The target is an HPF/RaiA family ribosome-associated protein from Fulvivirga sp.: MKTIIEFVETARNEELETRVNEEVAKISERYDWITAAFVYFRKDNAAVGNCLCELEIRLPGNPIFIKESADNFNLAITKTIEAVKRQLEKRKEKLYHH

The starting binder is a 70-residue helical minibinder: SQREYEEQSAERIWEIVRQGRERGHPRSAYRFGIRMFRLYAEVADSEAEREFYLRQAREAEEELRRVEAQ

Here is the predicted structure of the unmutated complex.
């Protein structure tokens, strides 16, 4: 599985890269039908909660898109991973009902 | 449809590009778009999807050239 991590107009952060690589690797082990992951770290213009983590998971069928914001990127990652796990469980149930 | 999700992925990339333009960084914004569309083409599930993303990349390349000519 290919994982692409981009820092959009914000400084690269090795600790964030390492953490999200580890989280996505665990997800890939659990949901072995995932084919690619795209992770974007960016900031919007909001005064608070402006750190965005966006995740696109590619898999058989429609991709899963997650976008979460928080006061820092570490918290945004946490919210993003929690959200994508919920959607991956729903997708797993659909795949196995057929 | 598969076309609909290709358009969603492309629209998200273009939104990021627009934000970079609005912040005064059009060259880096278009370079980001070109790079991402080419990466999406690499992982495409079909030739039609690959060609769709390569077309987006070419559009971003044309926009970059226009910016560089100013």
């Amino acid at each position: 599985m290919k994982t692409i991590i981009e820092f959009v107009e914000t400084a690269r952060n090795e600790e964030l890269e390492t953490r999200v690589n580890e989280e996505v690797a665990k997800i890939s082990e659990r949901y072995d039908w995932i084919t690619a992951a795209f992770v974007y770290f960016r900031k919007d213009n909001a005064a608070v909660g402006n750190c965005l983590c966006e995740l696109e998971i590619r898999l058989p069928g429609n991709p899963i898109f997650i976008k979460e914001s928080a006061d820092n990127f570490n918290l945004a990652i946490t919210k993003t991973i929690e959200a994508v796990k919920r959607q991956l469980e729903k997708r797993k149930e659909k795949l196995y009902h057929h | 449809s598969q076309r609909e999700y290709e358009e969603q992925s492309a629209e998200r990339i273009w939104e990021i590009v627009r934000q970079g333009r609005e912040r005064g960084h059009p060259r880096s914004a278009y370079r980001f778009g070109i790079r991402m569309f080419r990466l999406y083409a690499e992982v495409a599930d079909s030739e039609a999807e690959r060609e769709f993303y390569l077309r987006q990349a070419r559009e971003a390349e044309e926009e970059l050239r226009r910016v560089e000519a100013q």

The site is a face of the target's β-sheet. It offers nonpolar surface at Ile4, Val8, Phe38, Tyr40 and Phe65, charges at Glu6, Arg42, Glu54, Glu56 and Arg58, and flanking loops carrying Glu9, Asn45 and Pro63. The binder covers it mainly with its first two helices. All structures and effects here come from comparing computed models, and none has been measured.

## Design 1: Q19E

Binder Gln19, in helix 1, hydrogen-bonds to the target's Arg42 and the backbone of Lys43. With glutamate, the prediction is essentially unchanged. A salt bridge to Arg42 forms, but the backbone bond goes, as does binder Arg12's salt bridge to target Glu54, so the trade may simply cancel. Gln19 stays.

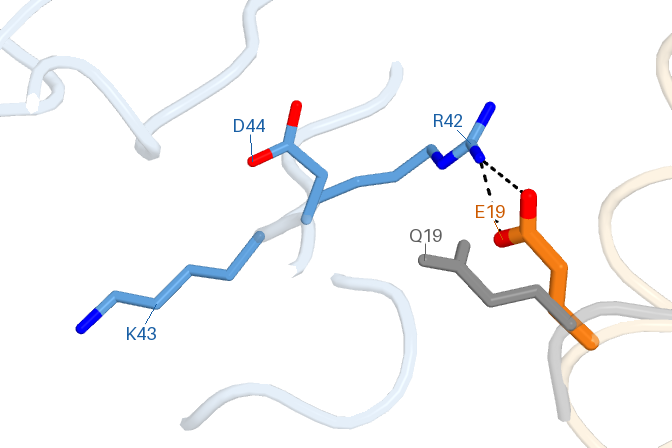
Q19E beside target Arg42, Lys43 and Asp44, with the old side chain gray, the new one orange and target residues blue. In every panel, a dashed line is a polar contact in that particular model; a bond that most other predictions lack is treated as absent in the text.

## Design 2: Q8M

Gln8, also in helix 1, rests against the target's Phe65. Methionine leaves the modelled interaction about level and is not kept. It lies on the same ring, and its greasier side chain apparently adds little.

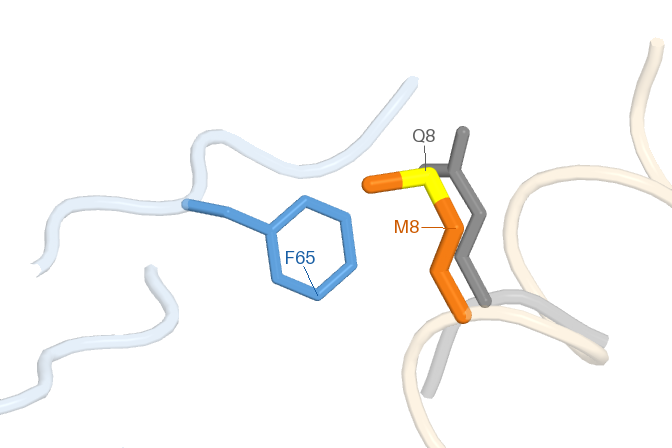
Q8M next to target Phe65.

## Design 3: M36H and E42Q

In helix 2, Met36 packs against target Glu6, Phe38 and Tyr40, while Glu42 pairs with target Lys2. The predicted effect is neutral, and neither change is carried forward. His36 touches only Tyr40, now with a hydrogen bond, and Gln42 hardly reaches Lys2. New links from binder Glu15 to target Arg42 and binder His25 to target Glu9 may compensate.

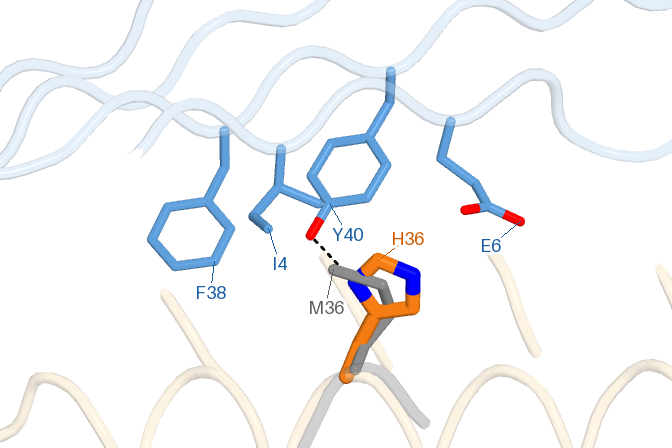
M36H among target Ile4, Glu6, Phe38 and Tyr40.

## Design 4: Y40K

The binder's Tyr40, in helix 2, packs against target Phe38 and Glu56 and hydrogen-bonds to Glu56 and the target's own Tyr40. Lysine brings a predicted gain, and this becomes the working design. Its hydrocarbon stem still lies on Phe38 while its amine forms a salt bridge with Glu56, a plausible match for a ring beside an acid. Binder Asp45 also pairs with target Arg58, and His25 bonds to target Glu9.

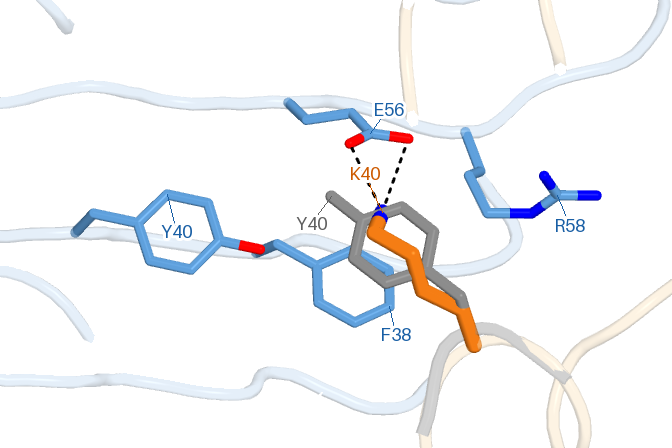
Y40K with target Phe38, Tyr40, Glu56 and Arg58.

## Design 5: I16L

Ile16, in helix 1, sits against target Val8, Tyr40 and Arg42. The modelled interaction gets weaker with leucine, so isoleucine stays. Leu16 misses Val8, and binder Arg23 loses its hydrogen bond to target Asn45. The two isomers are similarly hydrophobic, which points to branching shape as the difference.

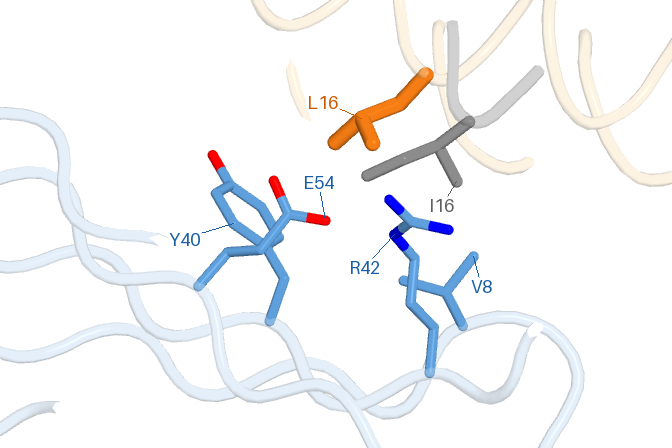
I16L with target Val8, Tyr40, Arg42 and Glu54.

## Design 6: Q19D and R23H

Gln19 bonds to target Arg42 and the Lys43 backbone. Arg23, a turn further along, reaches that backbone, Asn45 and Glu9. The pair gives a predicted loss and is dropped. Asp19 forms a salt bridge with Arg42, and His23 holds only Asn45. These shorter side chains probably cannot span the same network, though their effects can't be separated.

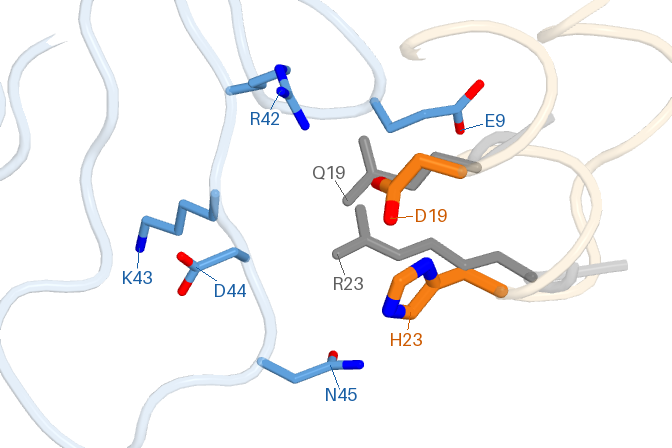
Q19D and R23H near target Glu9, Arg42, Lys43 and Asn45.

## Design 7: I16D and R23S

Here the changes replace Ile16, which covers target Val8, Tyr40 and Arg42, and Arg23, which links target Glu9, Lys43 and Asn45. The predicted effect is strongly negative, and both are discarded. The binder cannot be placed reliably, so there are no new contacts to read. A charge on nonpolar surface and the loss of arginine's reach could both contribute.

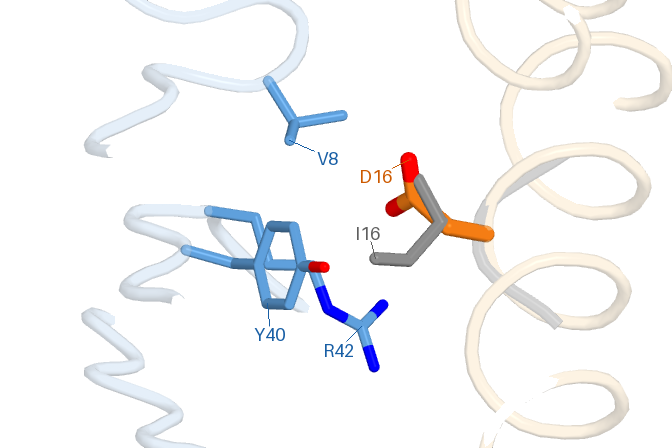
I16D, laid onto the earlier design's pose, with target Val8, Tyr40 and Arg42.

## Design 8: I16N

This time Ile16 alone changes, at its contact with target Val8, Tyr40 and Arg42. Asparagine is expected to reduce affinity sharply and is not kept. Again no dependable pose emerges. A polar residue here is enough to do that, suggesting that the hydrophobic contact anchors helix 1.

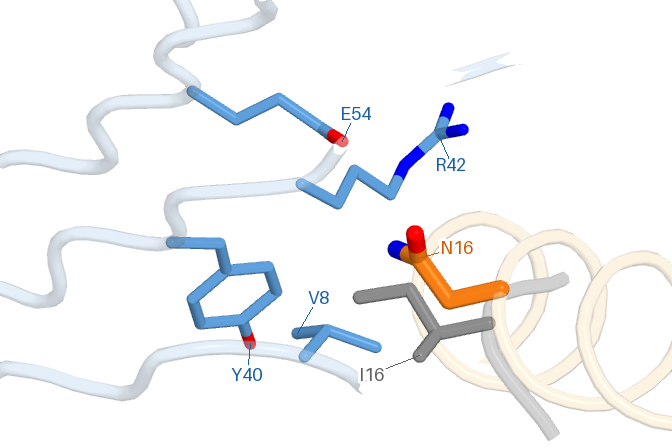
I16N with target Val8, Tyr40, Arg42 and Glu54.

## Design 9: Q8L and R23K

Gln8 leans on target Phe65, and Arg23 ties together target Glu9, Lys43 and Asn45. Changing both weakens the modelled interaction, so the working design stands. Leu8 still meets Phe65, but Lys23 keeps only the Lys43 backbone bond. The loss of arginine's branched bonding group is the likelier cause, although neither change is tested alone.

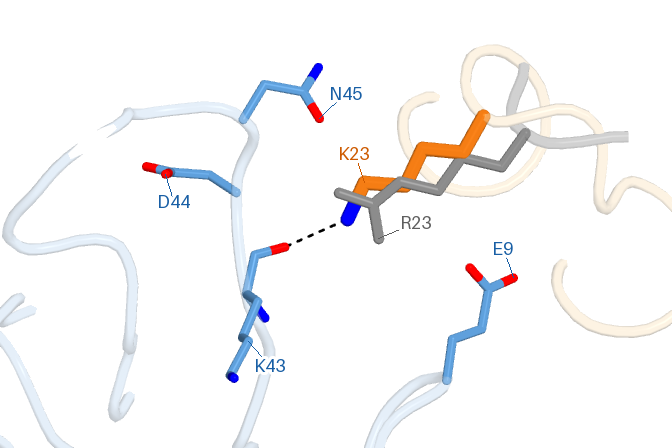
R23K near target Glu9, Lys43, Asp44 and Asn45.

## Design 10: M36Y

Met36 lies across target Glu6, Phe38 and Tyr40. Tyrosine produces a large predicted loss, and methionine remains. The model finds no trustworthy arrangement for the complex. Since the smaller histidine was tolerated alongside E42Q, tyrosine may simply be too bulky.

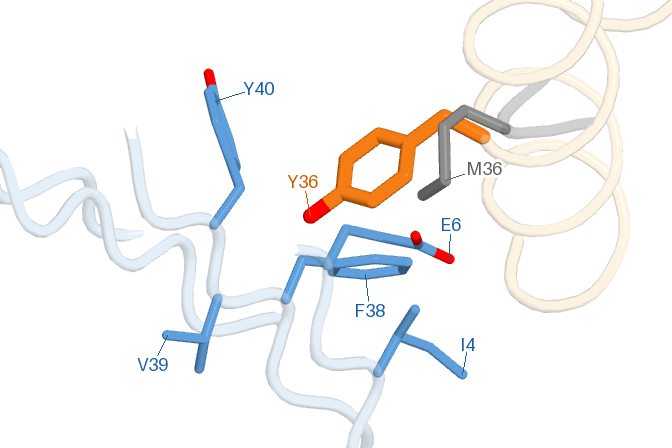
M36Y among target Ile4, Glu6, Phe38 and Tyr40.

## Design 11: Y5G

In the working design, Tyr5, near the start of helix 1, packs against target Pro63. Glycine is expected to enhance affinity and is carried forward. Gly5 only grazes target Asn62, Pro63 and Phe65, while the backbone of binder Ser1 gains a hydrogen bond to Asn62. Removing the ring may let the helix end settle against this loop.

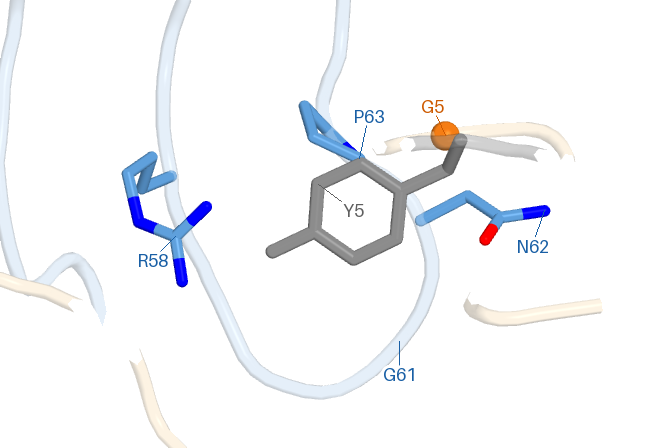
Y5G near target Arg58, Asn62 and Pro63.

## Design 12: K40R

Binder Lys40 lies on target Phe38 and pairs with Glu56. With arginine the predicted effect is negative, so lysine stays. Arg40 keeps both contacts and adds a hydrogen bond to target Tyr40, but binder Met36 comes off Phe38 and Ile13 comes off Tyr40. The broader tip may crowd neighboring packing, which would fit slim lysine also outdoing tyrosine.

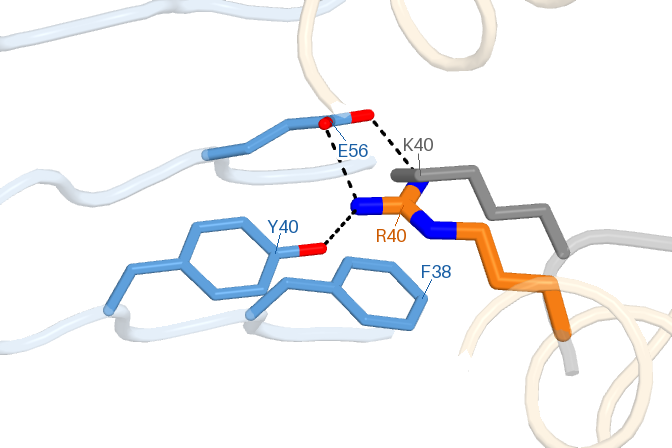
K40R with target Phe38, Tyr40 and Glu56.

## Design 13: I16Y

Ile16 again changes where it meets target Val8, Tyr40 and Arg42. The modelled interaction gets much weaker with tyrosine, which is set aside. Tyr16 reaches target Glu54 and hydrogen-bonds to it, but leaves Val8, and binder Arg23 loses target Asn45. As with leucine, isoleucine's fit against Val8 seems to be what is missing.

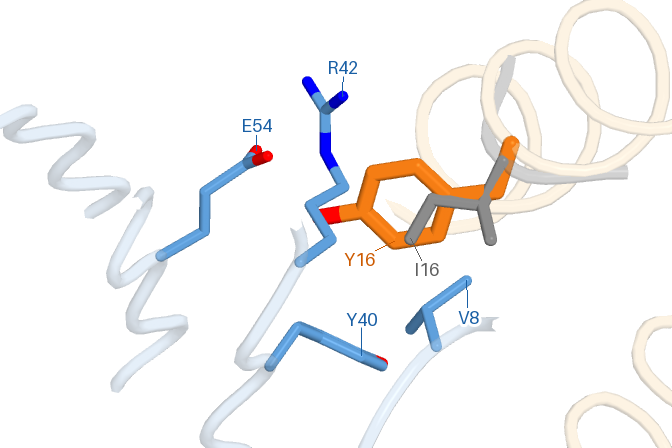
I16Y with target Val8, Tyr40, Arg42 and Glu54.

## Design 14: G20T and L39I

Gly20, in helix 1, scarcely contacts target Glu9, and Leu39, in helix 2, packs against target Ile4. Together the changes give a predicted gain, and both enter the working design. Thr20 now packs against target Val8 and Glu9, while Ile39 stays on Ile4. Binder His25 and Ser28 add contacts with Glu9, though Ser1 loses its bond to target Asn62. Filling the space at position 20 is an appealing explanation, but the credit belongs to the pair.

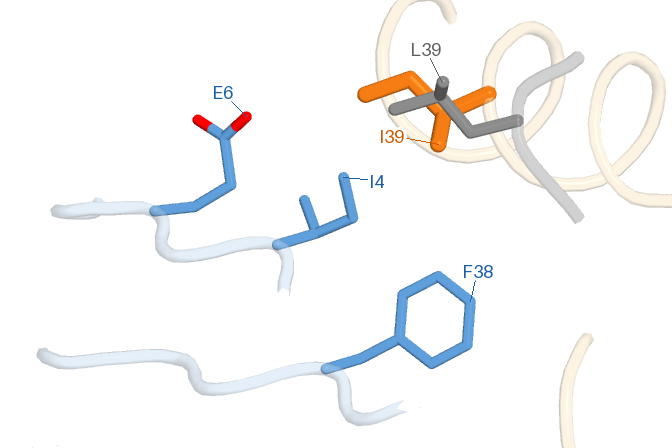
L39I with target Ile4, Glu6 and Phe38.

## Design 15: Q8E

Gln8 still rests on target Phe65. Glutamate makes no appreciable predicted difference, and glutamine is retained. Glu8 touches the same ring, as methionine and leucine did, so this contact seems to care little about polarity.

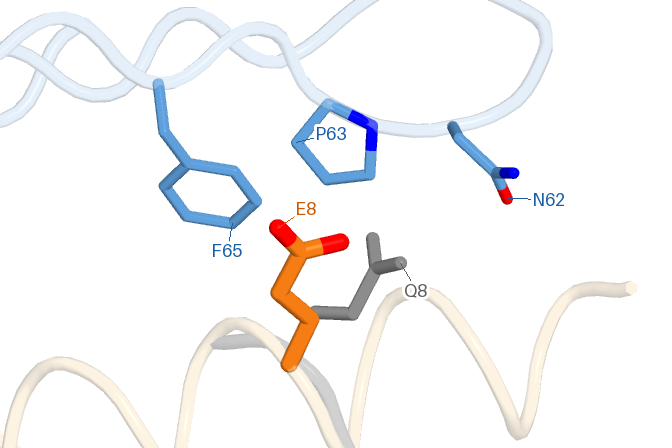
Q8E near target Asn62, Pro63 and Phe65.

## Design 16: S9E

Binder Ser9, in helix 1, hydrogen-bonds to target Glu56. Glutamate is expected to reduce affinity greatly and is not adopted. It gains a salt bridge to target Arg58 and touches Pro63, but puts a negative charge beside Glu56. Binder Arg12 also loses target Glu54, and Gln8 leaves Phe65. Repulsion and added bulk probably outweigh the new pairing.

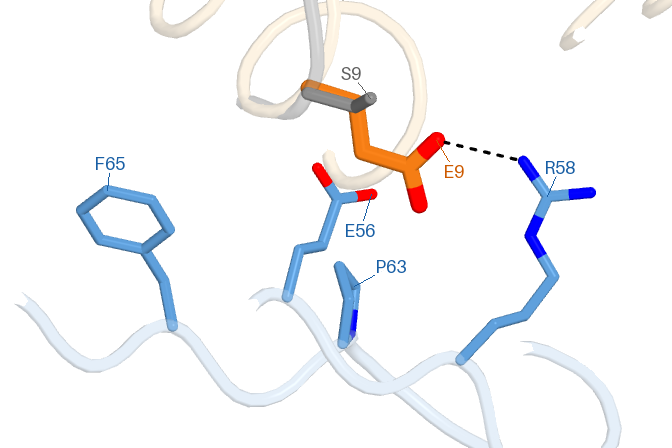
S9E with target Glu56, Arg58, Pro63 and Phe65.

## What the target wants

The best overall is design 14, which carries Y5G, G20T, L39I and Y40K. It has a confidently modelled interface and a large predicted gain over the start: SQREGEEQSAERIWEIVRQTRERGHPRSAYRFGIRMFRIKAEVADSEAEREFYLRQAREAEEELRRVEAQ

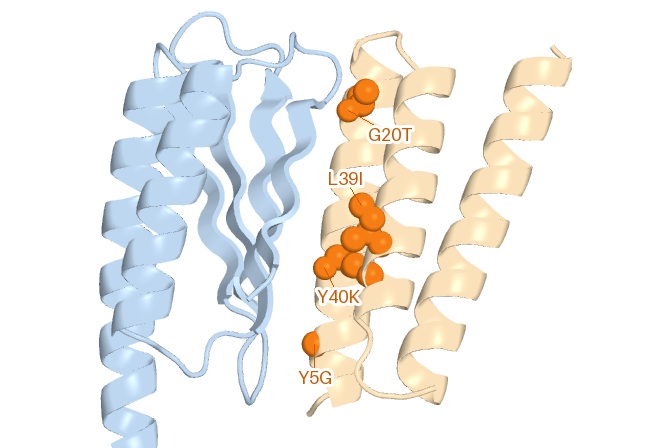
The final complex, with the target pale blue, the binder pale orange and side chains that differ from the start as orange spheres.

The predictions favor a closely fitted nonpolar center over target Ile4, Val8, Phe38 and Tyr40. The binder covers it with isoleucine at 16, flexible methionine at 36 and Phe32, flanked by Thr20 and Ile39, which were only tested together.

Around that center, they favor lysine at binder position 40 and a small hydrogen-bonding residue at 9, both facing target Glu56. Arginine at 23 appears useful, though it was never changed alone. Binder Arg12, Arg35, Asp45 and Glu49 supply complementary charges that were not tested directly. Glycine beats tyrosine at 5, and position 8 is permissive.

The models argue against polar or differently shaped residues at 16, tyrosine at 36, arginine at 40 and an acid at 9. A new hydrogen bond or salt bridge here tends not to pay when it costs existing packing.